A tyrosine on a strand near the end of the target's chain lies at the centre of this binding site, where a helix and a strand of the binder both lean on it. The target is the bacterial UPF0102 protein Athens071426_111, and the binder is a 67-residue minibinder.

Target sequence: MTNNLEVGQLGENIACLYLKNHKYKIIERNYRQPWGELDIVAKNPEGILVFVEVKTLCDSNSSGLTPEENLTKSKLTKLKRTMSLYAGSYPELVHQQKGYRLDLIAITIPNKIISGAEIELTKLYKNCVINYYENI

Starting binder sequence: QPLSDDEIYRRARRFALQQLAASRAADGDPPSEAEVEALAATVRVFLRLSGGRHHQWTADNEDRRRQ

The two are predicted to dock like this:
Amino acid sequence: MTNNLEVGQLGENIACLYLKNHKYKIIERNYRQPWGELDIVAKNPEGILVFVEVKTLCDSNSSGLTPEENLTKSKLTKLKRTMSLYAGSYPELVHQQKGYRLDLIAITIPNKIISGAEIELTKLYKNCVINYYENI
Amino acid sequence: QPLSDDEIYRRARRFALQQLAASRAADGDPPSEAEVEALAATVRVFLRLSGGRHHQWTADNEDRRRQ
Repeated sequence: MTNNLEVGQLGENIACLYLKNHKYKIIERNYRQPWGELDIVAKNPEGILVFVEVKTLCDSNSSGLTPEENLTKSKLTKLKRTMSLYAGSYPELVHQQKGYRLDLIAITIPNKIISGAEIELTKLYKNCVINYYENI
Repeated sequence: QPLSDDEIYRRARRFALQQLAASRAADGDPPSEAEVEALAATVRVFLRLSGGRHHQWTADNEDRRRQ
């Protein structure tokens, strides 16, 4: 049985594999500062700086996402401020015409795969459903 | 071009049912209406934030597209 912290870590690893398989270049993960956190910092194939927020469905009666895990307006505001400060600190990463953006990746991992076995990342990836939301 | 509330509700419910089917609900029981609504409510938030700029990916969908 996998706890919620481990499920979130699996979800982030799946997200990175998805992004790499779609020609994104991962710059860093788990950026943490006193003023905010960013899950994944990447560049898409067009060279656009993309911040990716990861949400993972876990073993709960709401299929891993609960109302408390919804992206609130306050949390979204904090994320966008953290992104702006990141972009200001690394202006060379920011496309001069296209800028940067925030995307959301929601990953659903089958309960049977999580609860039943030691599972390698590739098998999880082949059995999950990903919902990708651009420019939130 | 924001999606209508009707379209957001329809898409979110469809996506929630598809996701719950993919998670292979235990014992073959169908997901409860509470489970469907909880997930659909979350999907509606994401659909509104993205303005409908959304796609669903599975390994099976990718394999068919890479013929």

That tyrosine is the target's Tyr133. The binder's second helix covers it, its first helix lies near target Val129 and Asn111, and its short strand pairs with the target strand carrying Ile130 and Tyr132. All structures and outcomes here are model predictions, and experiments might show something different. Each round mutates the baseline, meaning the best binder so far, and is judged against it.

## Round 1: The first helix

Binder Phe15 has no steady contact with the target, while Ala22 rests on target Val129. What does F15D/A22V do?

Result: A predicted gain, and both mutations enter the baseline. Val22 keeps target Val129 and adds Thr108 and Pro110, while Asp15 just grazes target Asn131. Valine's extra methyl groups probably fill space that alanine leaves empty, though either mutation could be responsible.

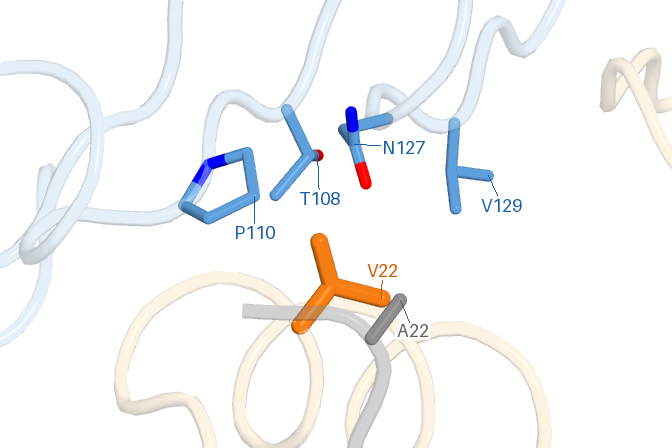
A22V beside target Thr108, Pro110 and Val129, with the old side chain gray, the new one orange and target residues blue. These views use one predicted model apiece and draw its polar contacts as dashes; the text follows the consensus of the predictions, so the two can differ.

## Round 2: Positions 27 and 39

In a binder loop, Asp27 brushes target Asn111, and in the second helix Leu39 lies against target Leu65. How does D27T/L39I fare?

Result: The pair gives a predicted loss and is dropped. Thr27 finds no steady partner, and Ile39 hardly reaches target Leu65. Branching closer to the backbone may cost both reach and helix stability, but the loop mutation could also contribute.

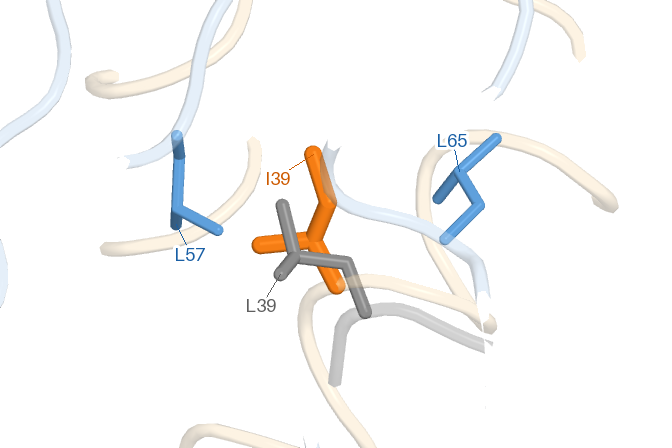
L39I with target Leu57 and Leu65.

## Round 3: The second helix

Binder Val45 only skims target Leu71, whereas Leu47 sits against target Tyr133. What follows from V45R/L47I?

Result: Both are carried forward on a predicted gain. Arg45 hydrogen-bonds to the backbone of target Leu71 and lies along Thr72. Ile47 has only faint contact with target Tyr133, and binder His54 lets go of target Asn131. Arginine's long reach to the target loop may outweigh these lost contacts, although its effect is not isolated.

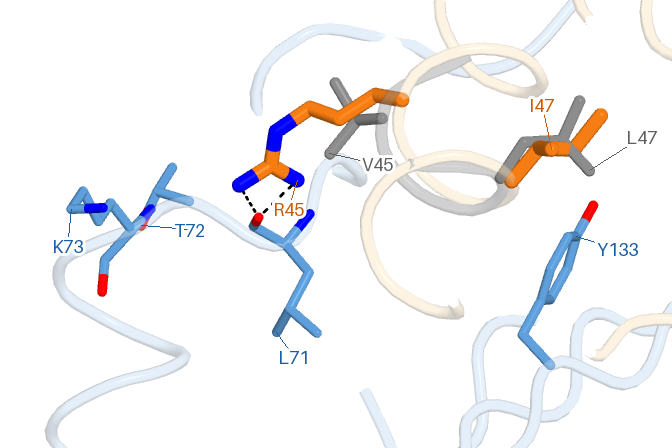
V45R/L47I with target Leu71, Thr72, Lys73 and Tyr133.

## Round 4: Position 39

Binder Leu39 still makes its hydrophobic contact with target Leu65. What happens when L39R puts a charge there?

Result: This is a predicted gain, so Arg39 joins the baseline. It now rests against target Thr66. Arginine may suit this spot because its carbon stem can pack while its charged tip stays in water, in the neighbourhood of the target's acidic Glu68 and Glu69.

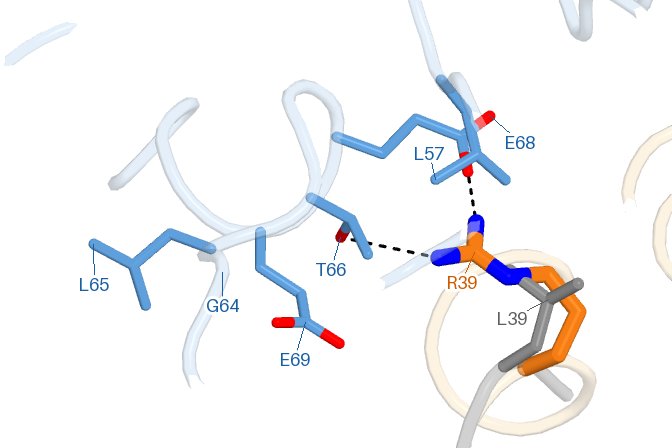
L39R near target Leu65, Thr66, Glu68 and Glu69.

## Round 5: Position 56

On the binder's strand, Gln56 touches target Val129 and hydrogen-bonds to Asn131. How does an aromatic ring, Q56Y, compare?

Result: A large predicted loss, and glutamine stays. Tyr56 keeps the Val129 contact but not the hydrogen bond, and binder His55 loses its bond to target Tyr18. Other binder residues bond to Asn131 without rescuing the design. The bulky ring plausibly disturbs how the paired strands sit.

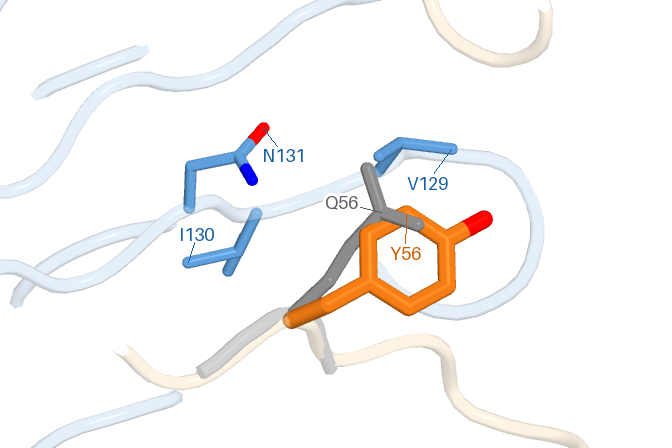
Q56Y opposite target Val129, Ile130 and Asn131.

## Round 6: Two asparagines

Binder Ser23 and Arg53 make backbone-to-backbone hydrogen bonds with target Asn111 and Glu134, respectively. Does S23N/R53N matter?

Result: The prediction is essentially unchanged, and the baseline stands. Asn23 bonds to the backbone of target Asp59, Ile109 and Asn111, while Asn53 keeps its backbone bond and engages Glu134 further. Added hydrogen bonds may merely repay the cost of taking polar groups out of water.

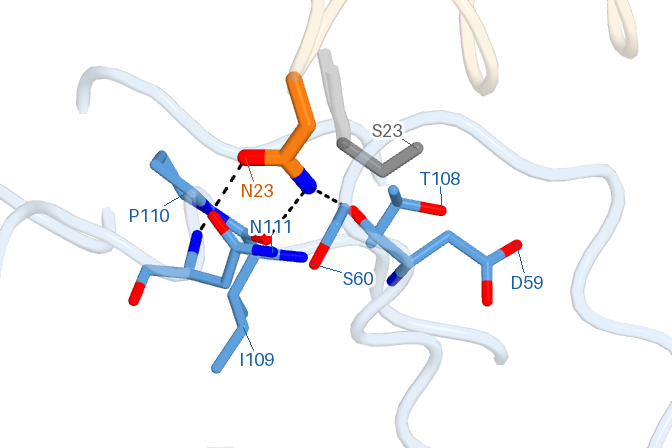
S23N among target Asp59, Ile109, Pro110 and Asn111.

## Round 7: Positions 15 and 45

Binder Asp15 lightly touches target Asn131, and Arg45 bonds to the backbone of target Leu71. Which way does D15Y/R45E move the design?

Result: It moves to a predicted loss, so neither is kept. Tyr15 settles against Asn131, but Glu45 has no steady contact. Glutamate cannot donate arginine's hydrogen bond and may be repelled by nearby target Glu68, though the tyrosine could share the blame.

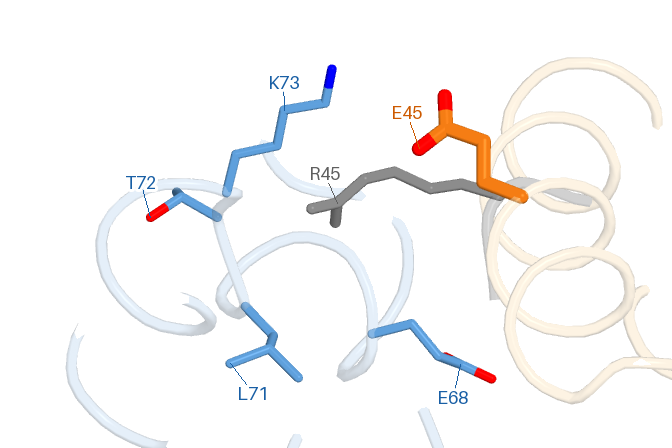
R45E with target Glu68, Leu71, Thr72 and Lys73.

## Round 8: Positions 23 and 46

Binder Ser23 has its backbone bond to target Asn111, and Phe46, in the second helix, nestles among target Glu68, Leu71, Leu104 and Tyr133. What comes of S23L/F46M?

Result: Neither a predicted gain nor a loss, and the pair is set aside. Leu23 trades the bond for contact with target Leu57, Cys58 and Thr108. Met46 keeps the ring's partners and adds target Ile136, suggesting that a flexible hydrophobic chain can serve here.

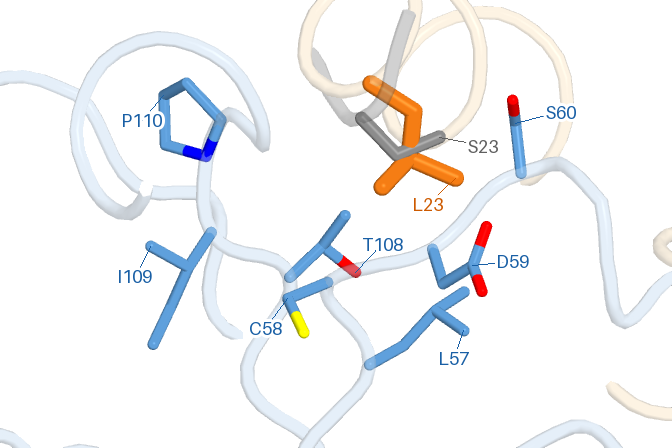
S23L beside target Leu57, Cys58 and Thr108.

## Round 9: Position 46

With binder Phe46 again spanning target Glu68, Leu71, Leu104 and Tyr133, what does F46L do alone?

Result: The design comes out about level, and phenylalanine remains. Leu46 gives up Glu68 and Leu71 but holds Leu104 and Tyr133. Every side chain tried here covers those last residues, so they are probably the important part of this hydrophobic patch.

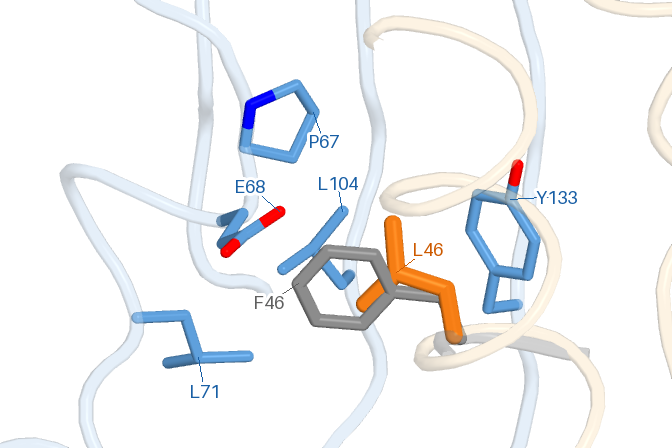
F46L with target Glu68, Leu71, Leu104 and Tyr133.

## Round 10: Position 57

Trp57, on the binder's strand, lies among target Tyr18, His22, Tyr125 and Ile130, and pairs with the Ile130 backbone. What is the effect of exchanging aromatics through W57F?

Result: The predicted loss is large, and tryptophan is retained. Phe57 preserves the backbone bond, but its side chain packs only against Tyr18. A single ring appears too small to span the pocket that tryptophan's fused rings fill.

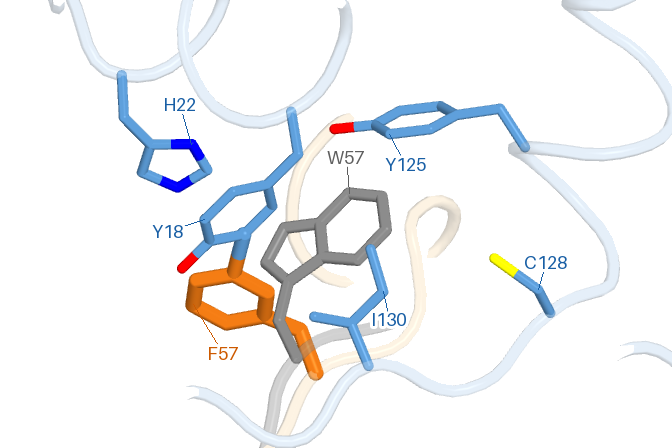
W57F among target Tyr18, His22, Tyr125 and Ile130.

## Round 11: Two methionines

Val43, in the binder's second helix, grazes target Asn131 and Tyr133, and binder His54 leans on that same tyrosine. How does V43M/H54M turn out?

Result: A large predicted loss rules the pair out. Met54 still meets Tyr133 and Met43 remains marginal, while binder Trp57 slips away from target His22. The direct contacts explain little. One possibility is that a longer residue at 43 upsets the binder's own packing.

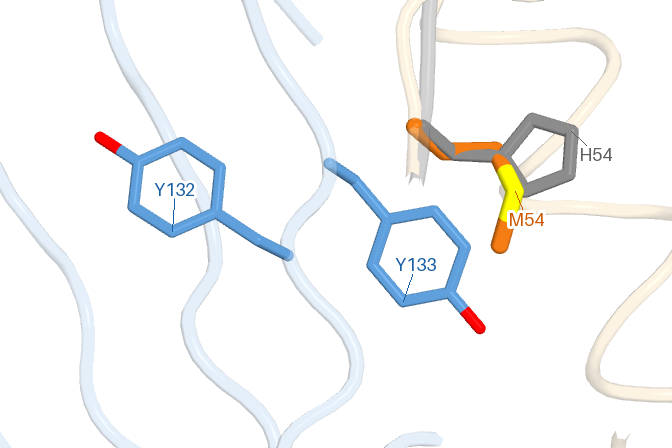
H54M next to target Tyr132 and Tyr133.

## Round 12: Positions 43 and 56

Binder Val43 sits at the fringe of target Asn131 and Tyr133, while Gln56 contacts target Val129 and bonds to Asn131. What about V43I/Q56H?

Result: The baseline holds, as this is a predicted loss. His56 keeps the hydrogen bond but leaves Val129, and Ile43 stays peripheral. Binder Arg45 and His55 lose their bonds to target Leu71 and Tyr18, and Trp57 parts from target His22. Either mutation may be nudging the binder out of position.

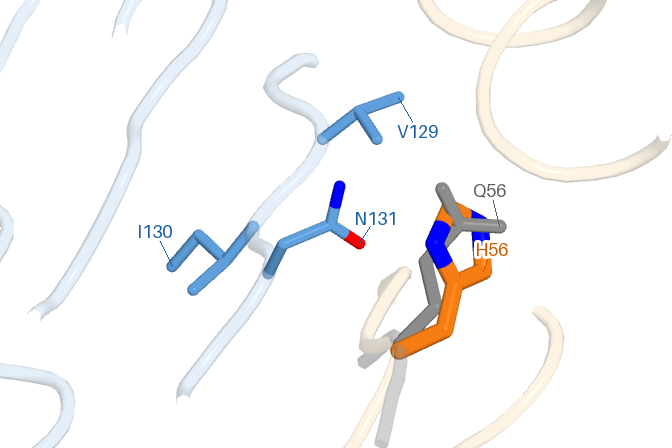
Q56H facing target Val129, Ile130 and Asn131.

## Round 13: Positions 45 and 54

Binder Arg45 reaches the backbone of target Leu71, and His54 rests on target Tyr133. Where does R45T/H54M land?

Result: It roughly ties with the baseline and is not adopted. Thr45 has no steady contact, and Met54 stays on Tyr133. The arginine's bond therefore looks dispensable. Since H54M is tolerated here, V43M becomes the likelier cause of the loss in round 11.

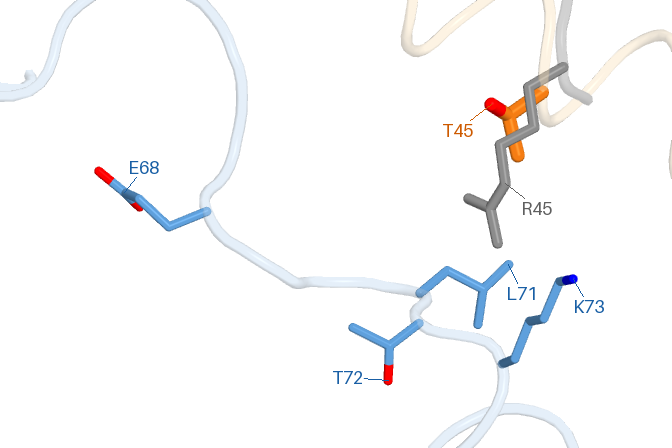
R45T near target Glu68, Leu71, Thr72 and Lys73.

## Round 14: Positions 19 and 42

Gln19, in the binder's first helix, touches target Thr108, and Thr42, in its second, touches target Glu68. What if Q19M/T42I makes both nonpolar?

Result: A predicted gain brings both into the baseline. Met19 lies against target Asn131, while Ile42 has no steady target contact. Elsewhere, binder Asp15 bonds to Asn131, Val22 reaches target Cys128, and Arg24 forms a salt bridge with target Asp59. The first helix may be seated better, through either mutation or both.

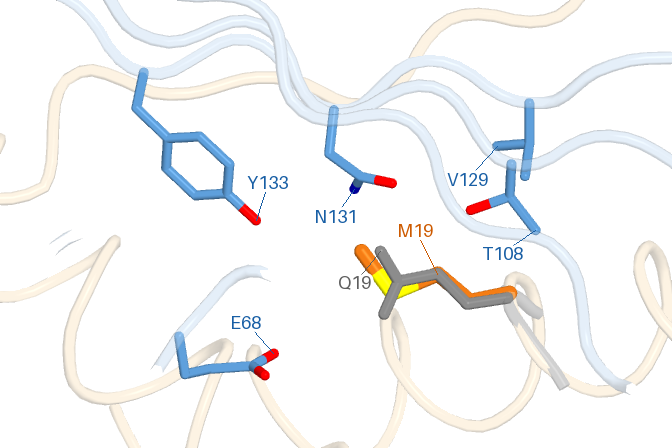
Q19M with target Thr108, Val129, Asn131 and Tyr133.

## Round 15: Position 22

Binder Val22 is now enclosed by target Thr108, Pro110, Cys128 and Val129. How does the site respond to V22Q?

Result: Valine stays, because the mutation brings a large predicted loss. Gln22 bonds to the backbone of target Asn127 but abandons Thr108 and Cys128. A long polar side chain seems a poor substitute for a compact hydrophobic one in this hollow.

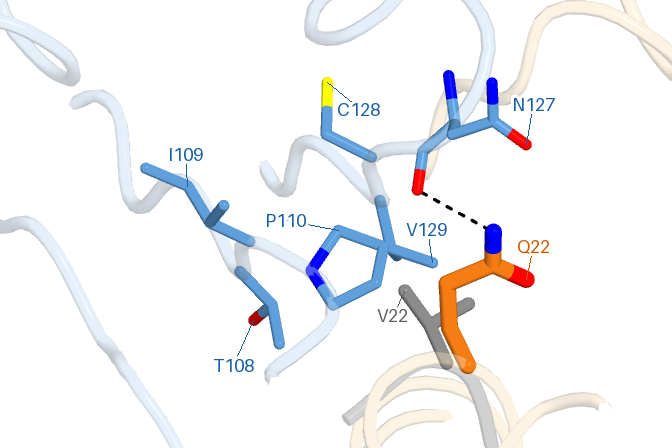
V22Q among target Thr108, Pro110, Asn127, Cys128 and Val129.

## Round 16: Positions 22 and 49

Binder Val22 occupies that same hollow, and Leu49, in the second helix, contacts target Ile136. What does V22Y/L49M bring?

Result: A predicted loss, and both are discarded. Met49 adds target Leu76, but Tyr22 shifts from target Thr108 and Pro110 toward Asn127. Binder Ser23 and Arg24 lose their links to target Asn111 and Asp59. The ring may be prying the helix away, although methionine's share is unknown.

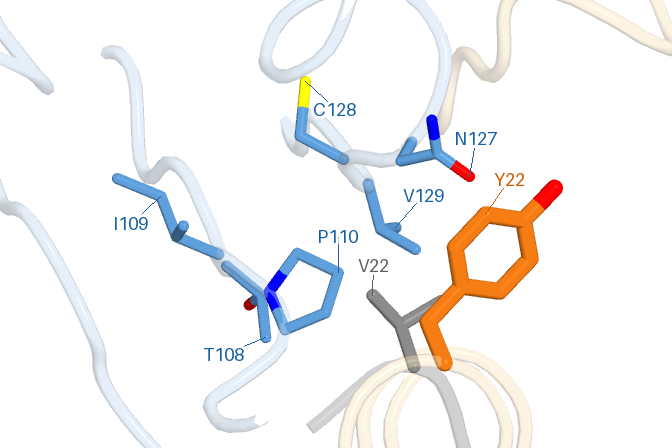
V22Y with target Thr108, Pro110, Asn127, Cys128 and Val129.

## Round 17: Positions 27 and 55

Binder Asp27 now has a salt bridge to target Lys112. On the binder's strand, His55 bonds to target Tyr18 and meets Tyr132 through both backbone and side chain. What does D27L/H55I change?

Result: There is little predicted difference, and the baseline is kept. Leu27 merely brushes target Ser60, and Ile55 retains only the backbone bond to Tyr132. Strand pairing may count for more than the lost side-chain contacts, and isoleucine generally suits strands.

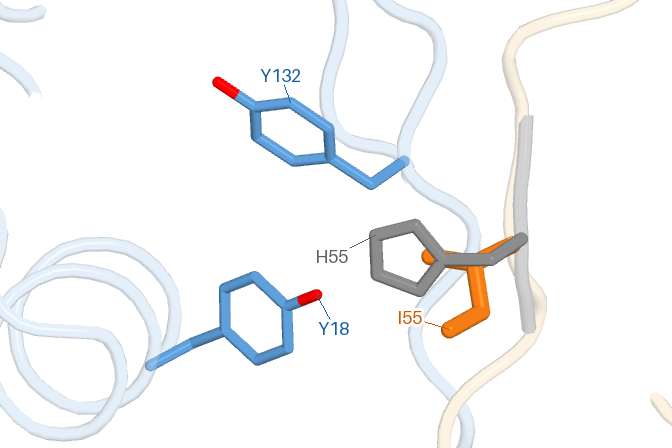
H55I beside target Tyr18 and Tyr132.

## Round 18: Position 47

Binder Ile47 makes only glancing contact with target Tyr133. What happens when I47V trims it by one carbon?

Result: The outcome is a predicted loss, so isoleucine remains. Val47 touches Tyr133 just as lightly, and the contacts do not explain the difference. Poorer packing within the binder is one possibility.

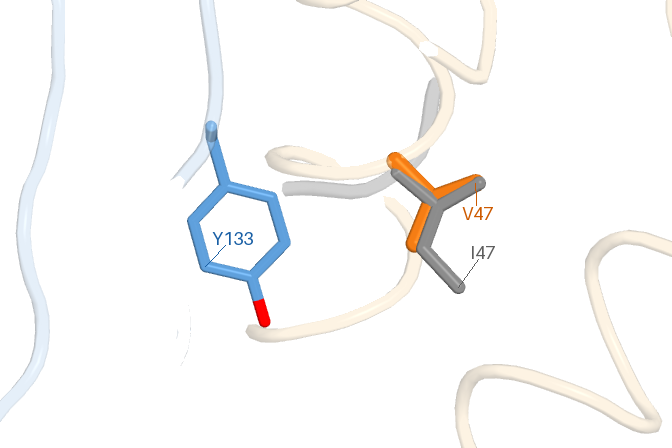
I47V next to target Tyr133.

## The best design

The best design is the baseline from round 14, carrying F15D/Q19M/A22V/L39R/T42I/V45R/L47I. It shows a large predicted gain over the start, and its interface is modelled with confidence.

Final binder sequence: QPLSDDEIYRRARRDALQMLAVSRAADGDPPSEAEVEARAAIVRRFIRLSGGRHHQWTADNEDRRRQ

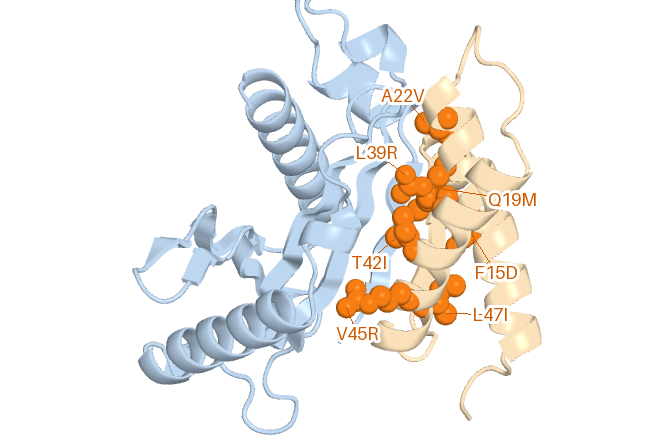
The whole final complex, with the target pale blue, the binder pale orange and side chains that differ from the start as orange spheres.

## What this target wants

The predictions favor a binder whose backbone pairs with target Ile130, Tyr132 and Glu134, supported by well-fitted side chains. Binder position 57 calls for tryptophan, spanning target Tyr18, His22, Tyr125 and Ile130. Position 22 does best with compact, hydrophobic valine against target Thr108, Pro110, Cys128 and Val129, and position 56 with glutamine beside target Val129 and Asn131. Position 46 covers target Leu104 and Tyr133, apparently as well with leucine or methionine as with phenylalanine.

Around this core, the predictions favor arginine at binder position 39 and isoleucine over valine at 47. Binder Asp15, Met19, Ile42 and Arg45 belong to favorable pairs, without individual proof, while positions 23, 27, 53, 54 and 55 appear more tolerant. The changes to avoid are a smaller ring at 57, a long polar residue at 22 and tyrosine at 56. Paired mutations also cast doubt on tyrosine at 22, histidine at 56, larger residues at 43 and an acid at 45.